An acidic, largely helical surface poses a chemical problem: a binder must strip water from charged groups and pay for it with well-placed partners. This site, on a zinc finger CGNR domain-containing protein from Streptosporangiales, mixes such groups with arginines and a few hydrophobic side chains.

Target sequence: MSSSAELIRDFVNTYDVESDTDELASPADLALWLRERDLIGPRDRATDDDLHTAHVLRAALRAALRREGGDFPTLLLQVSTRTDGAPELVPSRSGVPGGLARIAAATIGAGWDRLKVCAEGTCQWAFIDSSKNRSRSWCSMRLCGNRTKTRAYRARKRGSRRLQVSNTDTV

Starting nanobody: QVQLVESGGGLVQPGGRLRLSCAASGFTFRIKFMQWYRQSPGTERELVAAISIGSGRTDYGDSVKGRFTISRDNAKTTVYLEMNSLKPEDTATYYCSAMVYGDEYWGRGTQVTVSS

Backbone model:
């Protein structure tokens, strides 16, 4: 069972910036991904427009996690009553638009504050920072943190008199 | 269910070599990277080596640089650790880990003992 933060993490991680690979390469891929997570019904299909909306949503979430704001697509939610009487946000539409709206609604759930993307610009993998002070900056300390340090060292070694702080670059 | 199975551990003399393997199976998830950690009794786990499955980029702990090499075979979903010039301080249980979406999975470990 995935939490709201885990759903967003996993959705963002369908695209791997480092290798430029995308698990959501076709409408069928998108529908399968959503169906495996019970976000759409077994016979729901995705259109090319749905795939585009998914890519826009994913990019917006990634930008928001970098604290840079995101250009979110329009996704419709409505207030409904749970069986225990409490209100909840549910999709206004069925099918893939509804599944994507459920992903967007997860941003309101618990854990958003700990959801980050890796500070290594060539990586940007999403992760949940469980550290005490929310101080974790990389998805893997050695693999990504070391790369940042190595780039700074090489910039100095090339005769550059300027220190480059790579983990604060826009990369 | 994702499984990580380490193999290749054993007893070796100082200066010797070993090759560890970690086979990943049961993955319906995309693996981002795989790592080798090691742990001696009474210590915390220490990162030994890491490899990005997508790009092949690698990194190493300071104590093993130049002696250990991590590599991958994506067709077999397996990573390897070539361990050369082994020292008694390399004695530890070696664990494979894999990052899948954002969850870290661990193998049961394989023992490496470097002793005369």
């Amino acid at each position: 069972m995935s939490s709201s933060a885990e759903l967003i993490r996993d959705f963002v991680n369908t695209y791997d910036v480092e290798s430029d690979t995308d698990e959501l390469a076709s409408p069928a891929d998108l529908a399968l991904w959503l169906r495996e997570r019970d976000l759409i019904g077994p016979r729901d299909r995705a259109t090319d427009d749905d795939l585009h909306t998914a890519h826009v949503l994913r990019a917006a979430l990634r930008a928001a996690l970098r604290r840079e704001g995101g250009d979110f697509p329009t996704l419709l939610l409505q207030v409904s009553t749970r069986t225990d009487g409490a209100p909840e946000l549910v999709p206004s539409r069925s099918g893939v638009p509804g599944g994507l709206a459920r992903i967007a609604a997860a941003t309101i759930g618990a854990g958003w504050d700990r959801l980050k993307v890796c500070a290594e610009g060539t990586c940007q993998w999403a992760f949940i920072d469980s550290s005490k002070n929310r101080s974790r900056s990389w998805c893997s300390m050695r693999l990504c943190g070391n790369r940042t340090k190595t780039r700074a060292y090489r910039a100095r070694k090339r005769g550059s008199r300027r220190l480059q702080v790579s983990n604060t670059d826009t990369v | 269910q994702v499984q990580l199975v380490e193999s290749g551990g054993g007893l070796v003399q100082p200066g010797g070599r070993l090759r560890l393997s970690c086979a990943a199976s049961g993955f319906t998830f995309r693996i981002k990277f795989m790592q080798w950690y090691r742990q001696s009794p009474g210590t915390e786990r220490e990162l030994v080596a890491a490899i990005s499955i997508g790009s092949g980029r690698t990194d190493y702990g300071d104590s093993v640089k130049g002696r250990f090499t991590i590599s991958r075979d994506n067709a077999k979903t397996t990573v390897y650790l070539e361990m050369n010039s082994l020292k008694p301080e390399d004695t530890a249980t070696y664990y494979c880990s894999a990052m899948v979406y954002g969850d870290e999975y661990w193998g049961r470990g394989t023992q490496v003992t470097v002793s005369s």

Every structure and binding verdict here comes from computation, not experiment. Residues are numbered sequentially along each chain, without an antibody scheme. Each round makes swaps in the working design, the best binder so far, and is judged against it.

Problem 1. In the binder's CDR3, Tyr101 packs against target Asp10, Asn13, Thr14 and Glu23 and hydrogen-bonds to Glu23 and Trp33. Can you tell whether predicted binding improves or declines with Tyr101Gln?

Solution. It most likely declines sharply, and no reliable pose emerges. Glutamine can hydrogen-bond but probably cannot replace the ring's packing and reach. Tyrosine stays.

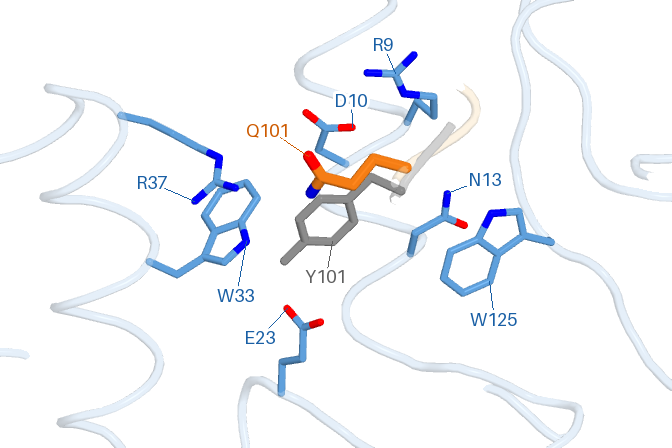
Tyr101Gln near target Asp10, Asn13, Glu23 and Trp33, with the old side chain gray, the new one orange and target residues blue. The close-ups each come from a single predicted structure, whose polar contacts are dashed; some don't hold up in repeat predictions, and the text doesn't count them.

Problem 2. Phe33 in CDR1 rests against target Ser140 and Leu143. Would Phe33Leu loosen the binder's grip?

Solution. No, the predicted grip tightens. Leucine keeps target Leu143 and gains Met141, which binder Lys32 and Met99 now also touch. This small hydrophobic cluster may explain the gain, and Leu33 joins the working design.

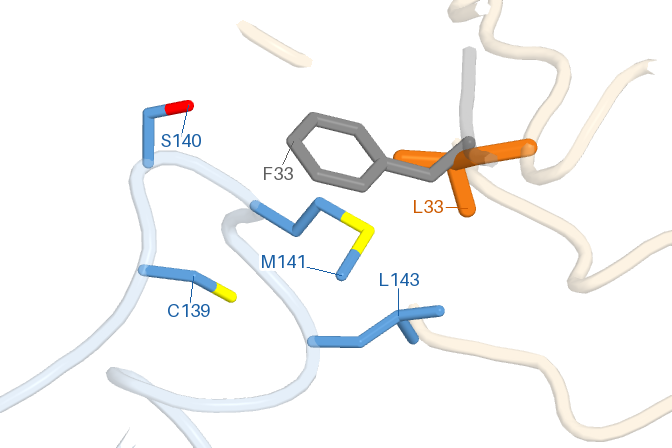
Phe33Leu beside target Ser140, Met141 and Leu143.

Problem 3. Arg57 in CDR2 forms a salt bridge with target Glu18 and touches Leu143, while Gly102 in CDR3 grazes target Arg9 and Asp10. What happens with Arg57Asp and Gly102Glu together?

Solution. Predicted binding deteriorates sharply, with no dependable pose. Both swaps put acids near target acids, but their effects cannot be separated. Neither is kept.

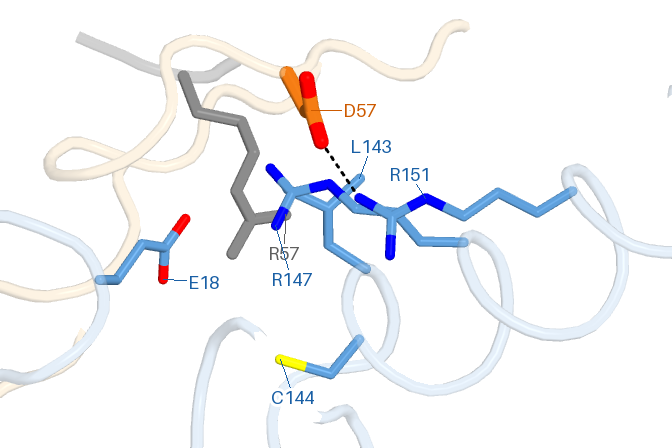
Arg57Asp near target Glu18, Leu143 and Arg147.

Problem 4. Asp59 in CDR2 lies against target Leu143. What is the expected outcome of Asp59Trp?

Solution. Probably greatly diminished binding. The model cannot place the binder with confidence, perhaps because this design accommodates the bulky ring poorly. Aspartate stays.

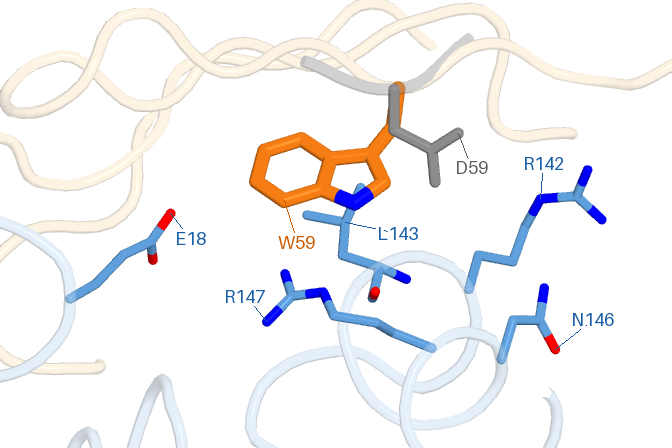
Asp59Trp near target Arg142, Leu143 and Asn146.

Problem 5. The ring of Tyr101 lies against target Asp10, Asn13 and Thr14. Would Tyr101Ser strengthen the grip?

Solution. No, the modelled grip weakens greatly. Serine hydrogen-bonds to target Arg9, Asp10 and Asn13, but the binder shifts and its Phe29 loses its packing. Serine seems too short to reach target Glu23 and Trp33, and is dropped.

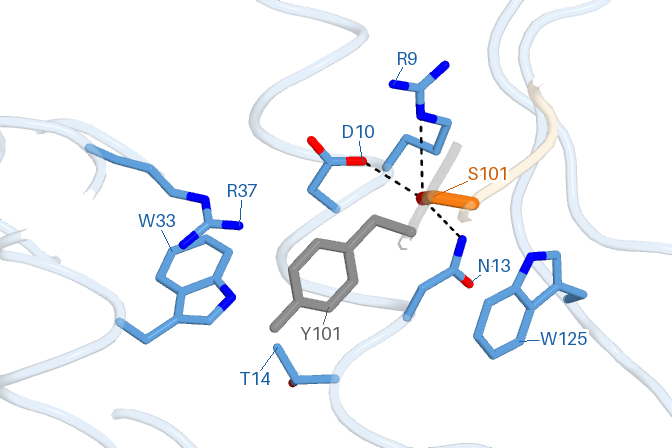
Tyr101Ser among target Arg9, Asp10, Asn13 and Trp33.

Problem 6. Ser55 in CDR2 touches and hydrogen-bonds to target Glu18. True or false: Ser55Gly changes binding very little.

Solution. False; predicted binding deteriorates. Glycine only brushes Glu18, which probably misses the hydroxyl as a partner. Serine stays.

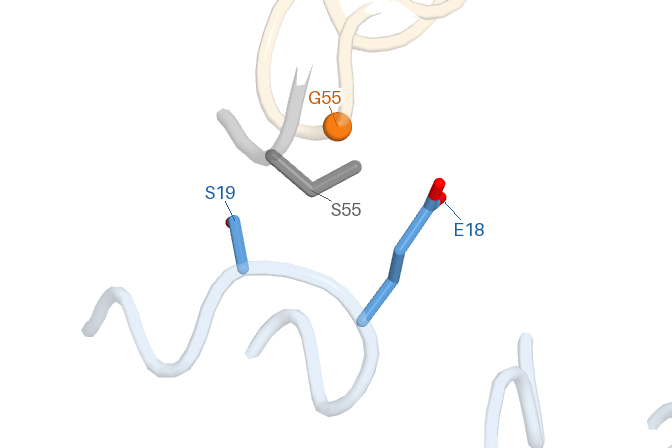
Ser55Gly beside target Glu18 and Ser19.

Problem 7. Target Glu18 also takes a hydrogen bond from binder Ser52 and a salt bridge from Arg57. Does predicted binding rise or fall with Ser52Tyr plus Arg57Thr?

Solution. It most likely falls. In a shifted pose, tyrosine packs against target Glu18 and Leu143 and hydrogen-bonds to Arg147, while threonine hardly meets Glu18. The new contacts apparently do not repay the lost polar bonds, though neither swap can be blamed alone. Both are dropped.

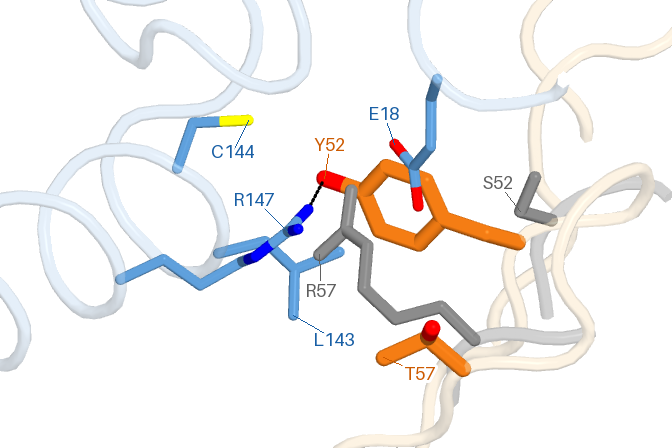
Ser52Tyr and Arg57Thr near target Glu18, Leu143 and Arg147.

Problem 8. Gly102 makes only glancing contact with target Arg9 and Asp10. Would Gly102Asp cost the binder its grip?

Solution. Yes, the predicted grip loosens drastically, leaving no trustworthy pose. The loop may need glycine's small size or flexibility, and nearby target acids could add repulsion. Glycine stays.

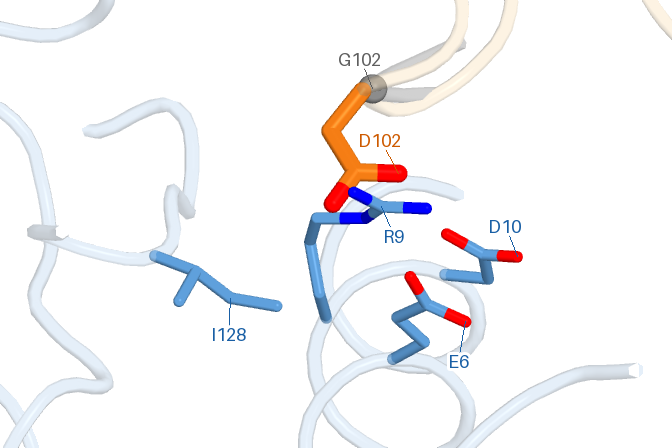
Gly102Asp laid onto the earlier pose, near target Glu6, Arg9 and Asp10.

Problem 9. Leu33 touches target Met141 and Leu143, and Gly54 in CDR2 skims target Ser19. What happens when the binder carries Leu33Phe and Gly54Arg?

Solution. Predicted binding improves. The pose shifts, phenylalanine meets target Cys139, Ser140 and Leu143, and arginine lies along Ser19 and Thr21 and forms a salt bridge with Asp16. This design beats the start and differs from it only by Arg54, so that charge pair plausibly helps. Both swaps are kept.

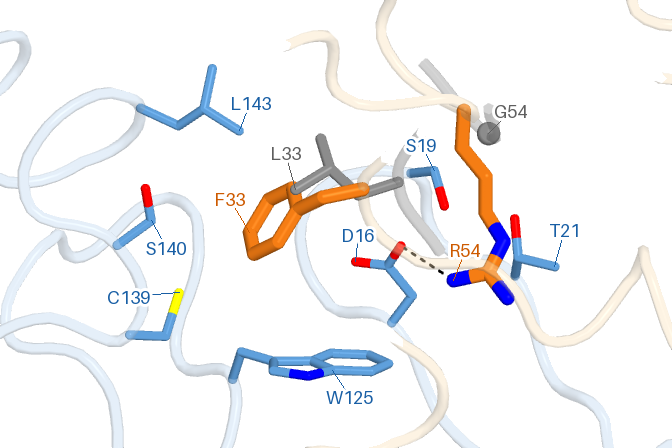
Leu33Phe and Gly54Arg with target Asp16, Ser19, Thr21, Cys139 and Leu143.

Problem 10. Tyr101 still hydrogen-bonds to target Glu23 and Trp33. What outcome is expected of Tyr101Phe?

Solution. Probably far weaker binding, with no credible pose. Only the hydroxyl is removed, suggesting that the ring needs those hydrogen bonds. Tyrosine stays.

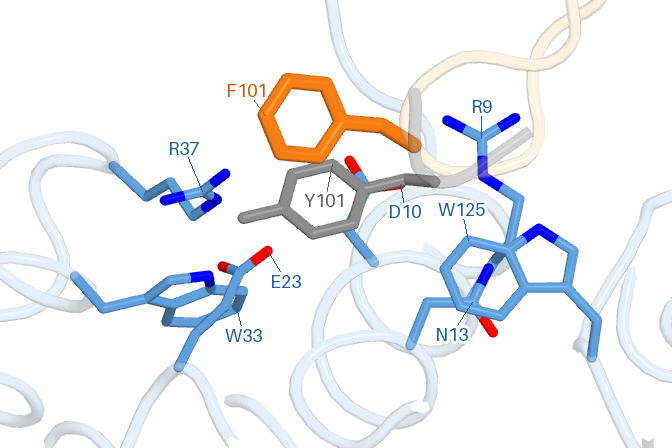
Tyr101Phe near target Asn13, Glu23 and Trp33.

Problem 11. Thr58 in CDR2 has only slight contact with target Leu143. Would Thr58Leu strengthen binding?

Solution. Yes, the model predicts that it does. Leucine's contact is just as slight, while binder Arg54 gains a hydrogen bond to target Ser19 and binder Asp59 loses one to target Asn146. These contacts offer no clear explanation. Leu58 is carried forward.

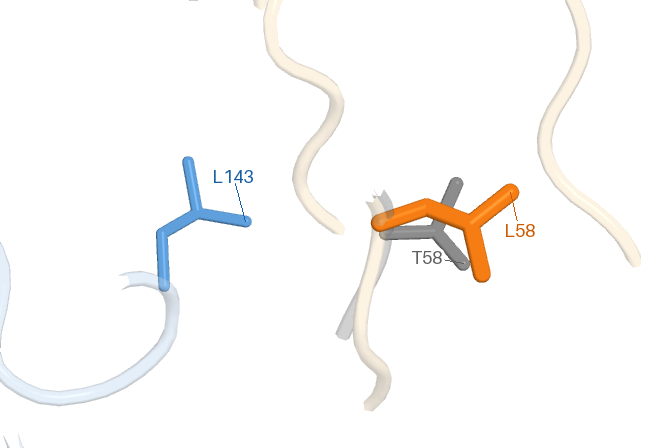
Thr58Leu beside target Leu143.

Problem 12. Tyr101 packs against target Asp10 and Asn13. True or false: Tyr101Asp makes little difference.

Solution. False; computed binding falls steeply. Aspartate's backbone bonds to target Arg9, but its charge sits near Asp10. Repulsion probably compounds the loss of the ring and hydroxyl. Tyrosine stays.

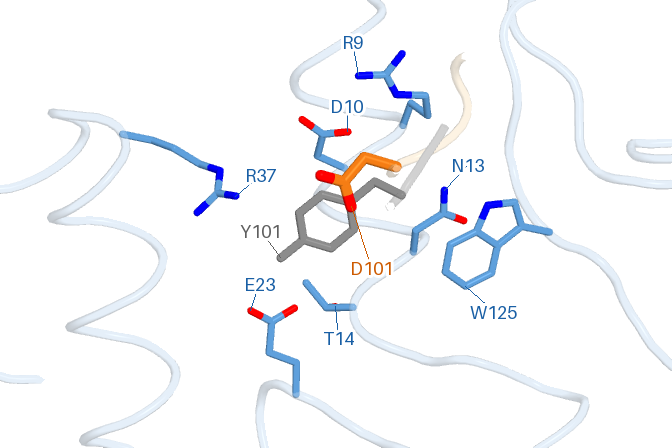
Tyr101Asp near target Arg9, Asp10 and Asn13.

Problem 13. The backbone of Tyr101 bonds to target Asn13 and Trp125, and its side chain to Glu23 and Trp33. Is predicted binding stronger or weaker with Tyr101Thr?

Solution. Far weaker, most likely, and the pose is uncertain. Threonine's hydroxyl presumably sits too near the backbone to substitute for tyrosine's. The swap is dropped.

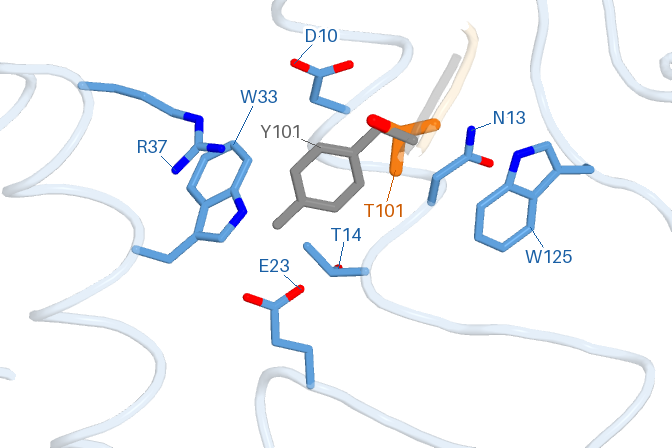
Tyr101Thr laid onto the earlier pose, near target Asn13, Glu23, Trp33 and Trp125.

Problem 14. Phe33 now contacts target Cys139, Ser140 and Leu143. Would Phe33Leu loosen this design's grip?

Solution. Yes, the predicted grip loosens severely, and no convincing pose remains. The same swap helped in round 2, before Arg54 and Leu58 arrived, so its effect seems to depend on the surrounding residues. Phenylalanine stays.

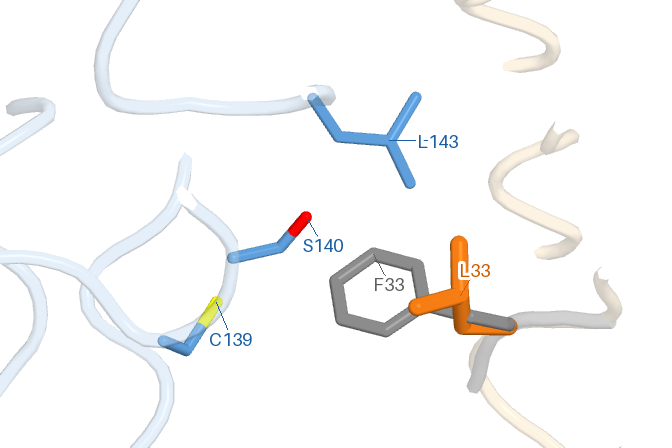
Phe33Leu laid onto the earlier pose, beside target Cys139, Ser140 and Leu143.

Problem 15. Phe29 in CDR1 leans on target Glu23. What happens with Phe29Met?

Solution. Predicted binding deteriorates greatly. Methionine only grazes target Glu23 and Arg37, and binder Arg30 loses its salt bridges to target Glu23 and Glu36. The rigid ring may help position its neighbor, and it stays.

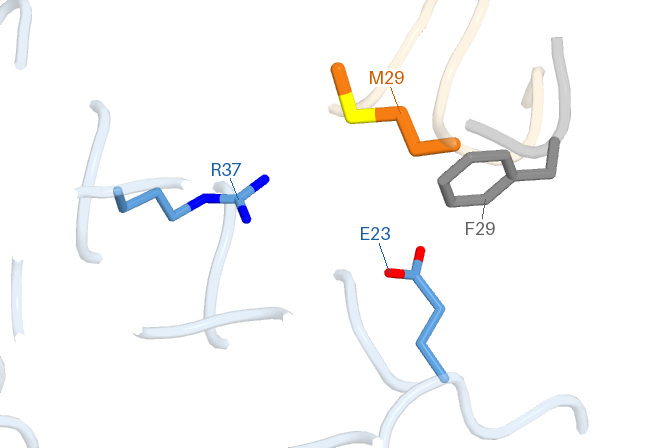
Phe29Met near target Glu23 and Arg37, with the old binder laid onto the new pose.

Problem 16. Asp59 now rests against target Arg142. What is the expected outcome of Asp59Trp here?

Solution. Probably improved binding. The binder shifts, and tryptophan hydrogen-bonds to the backbone of target Leu143 while packing against Leu143, Lys149 and Thr150. Binder Gln35 and Leu47 also reach Leu143. The swaps kept since round 4 may allow a pose in which the ring fits. Trp59 joins the working design.

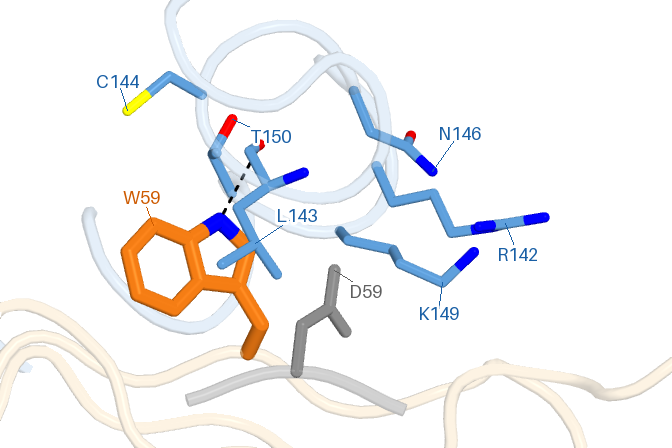
Asp59Trp among target Leu143, Lys149 and Thr150.

Problem 17. Gly102 just brushes target Arg9. Would Gly102Ser strengthen the grip?

Solution. No, the modelled grip weakens greatly. Serine touches target Arg9 and bonds to the backbone of Ala126, but the pose moves and binder Tyr101 loses its backbone bond to target Asn13. Even a small, neutral side chain seems to disturb this loop. Glycine stays.

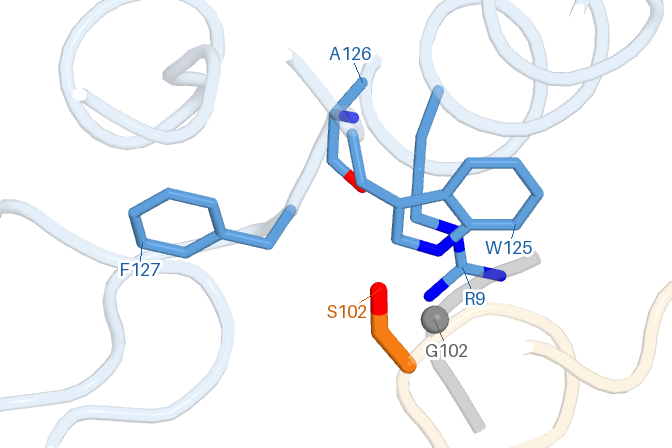
Gly102Ser near target Arg9, Trp125 and Ala126.

Problem 18. Tyr101 still spans target Asp10, Asn13, Glu23 and Trp33. True or false: Tyr101Gln changes this design's binding very little.

Solution. False; predicted binding drops sharply. Glutamine contacts target Arg9 and Asn13 in a shifted pose, without the bonds to Glu23 and Trp33. As in round 1, it apparently cannot supply tyrosine's shape and reach, and is dropped.

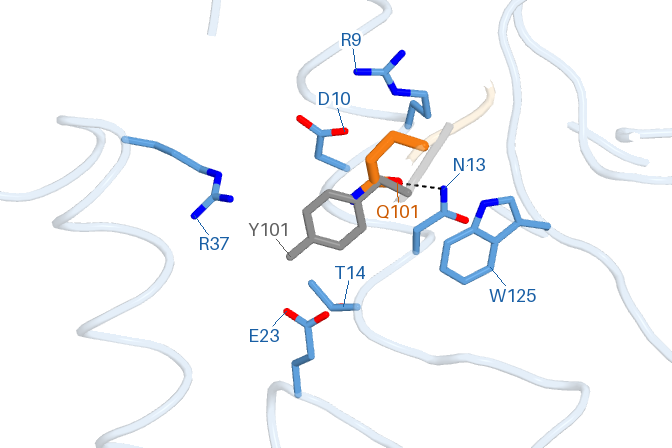
Tyr101Gln near target Arg9, Asn13 and Glu23.

The best design comes from round 16 and differs from the start by Gly54Arg, Thr58Leu and Asp59Trp. It has a confidently modelled interface and far better predicted binding than the start.

Final sequence: QVQLVESGGGLVQPGGRLRLSCAASGFTFRIKFMQWYRQSPGTERELVAAISIRSGRLWYGDSVKGRFTISRDNAKTTVYLEMNSLKPEDTATYYCSAMVYGDEYWGRGTQVTVSS

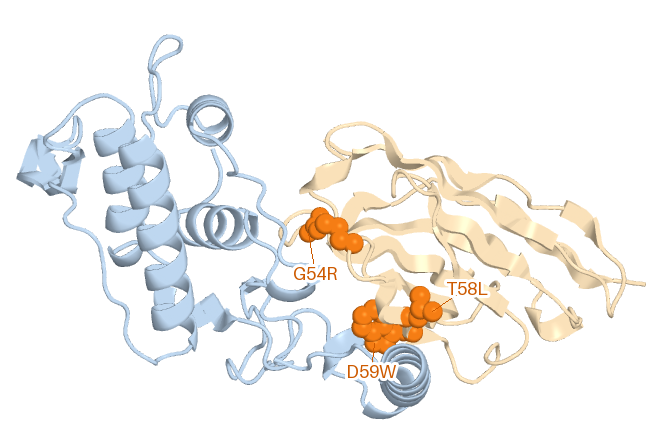
The final complex, with the target pale blue, the binder pale orange and side chains that differ from the start as orange spheres.

For this target, the predictions favor tyrosine at binder position 101, supplying both ring and hydroxyl, followed by glycine at 102. They favor positive charges and hydrogen-bond donors facing the target's acids: Lys32, Ser52, Arg54, Ser55 and Arg57 around target Asp16 and Glu18, and Arg30, with aromatic Phe29 beside it, at target Glu23 and Glu36. Around target Leu143 they favor hydrophobic bulk, here Phe33 and Trp59, along with Leu58, whose role is unclear.

They discourage replacing Tyr101, adding a side chain at 102, placing acids near target acids and removing the partners of target Glu18. Swaps at binder positions 33 and 59 need rechecking in each new design, because their predicted effects reverse with context.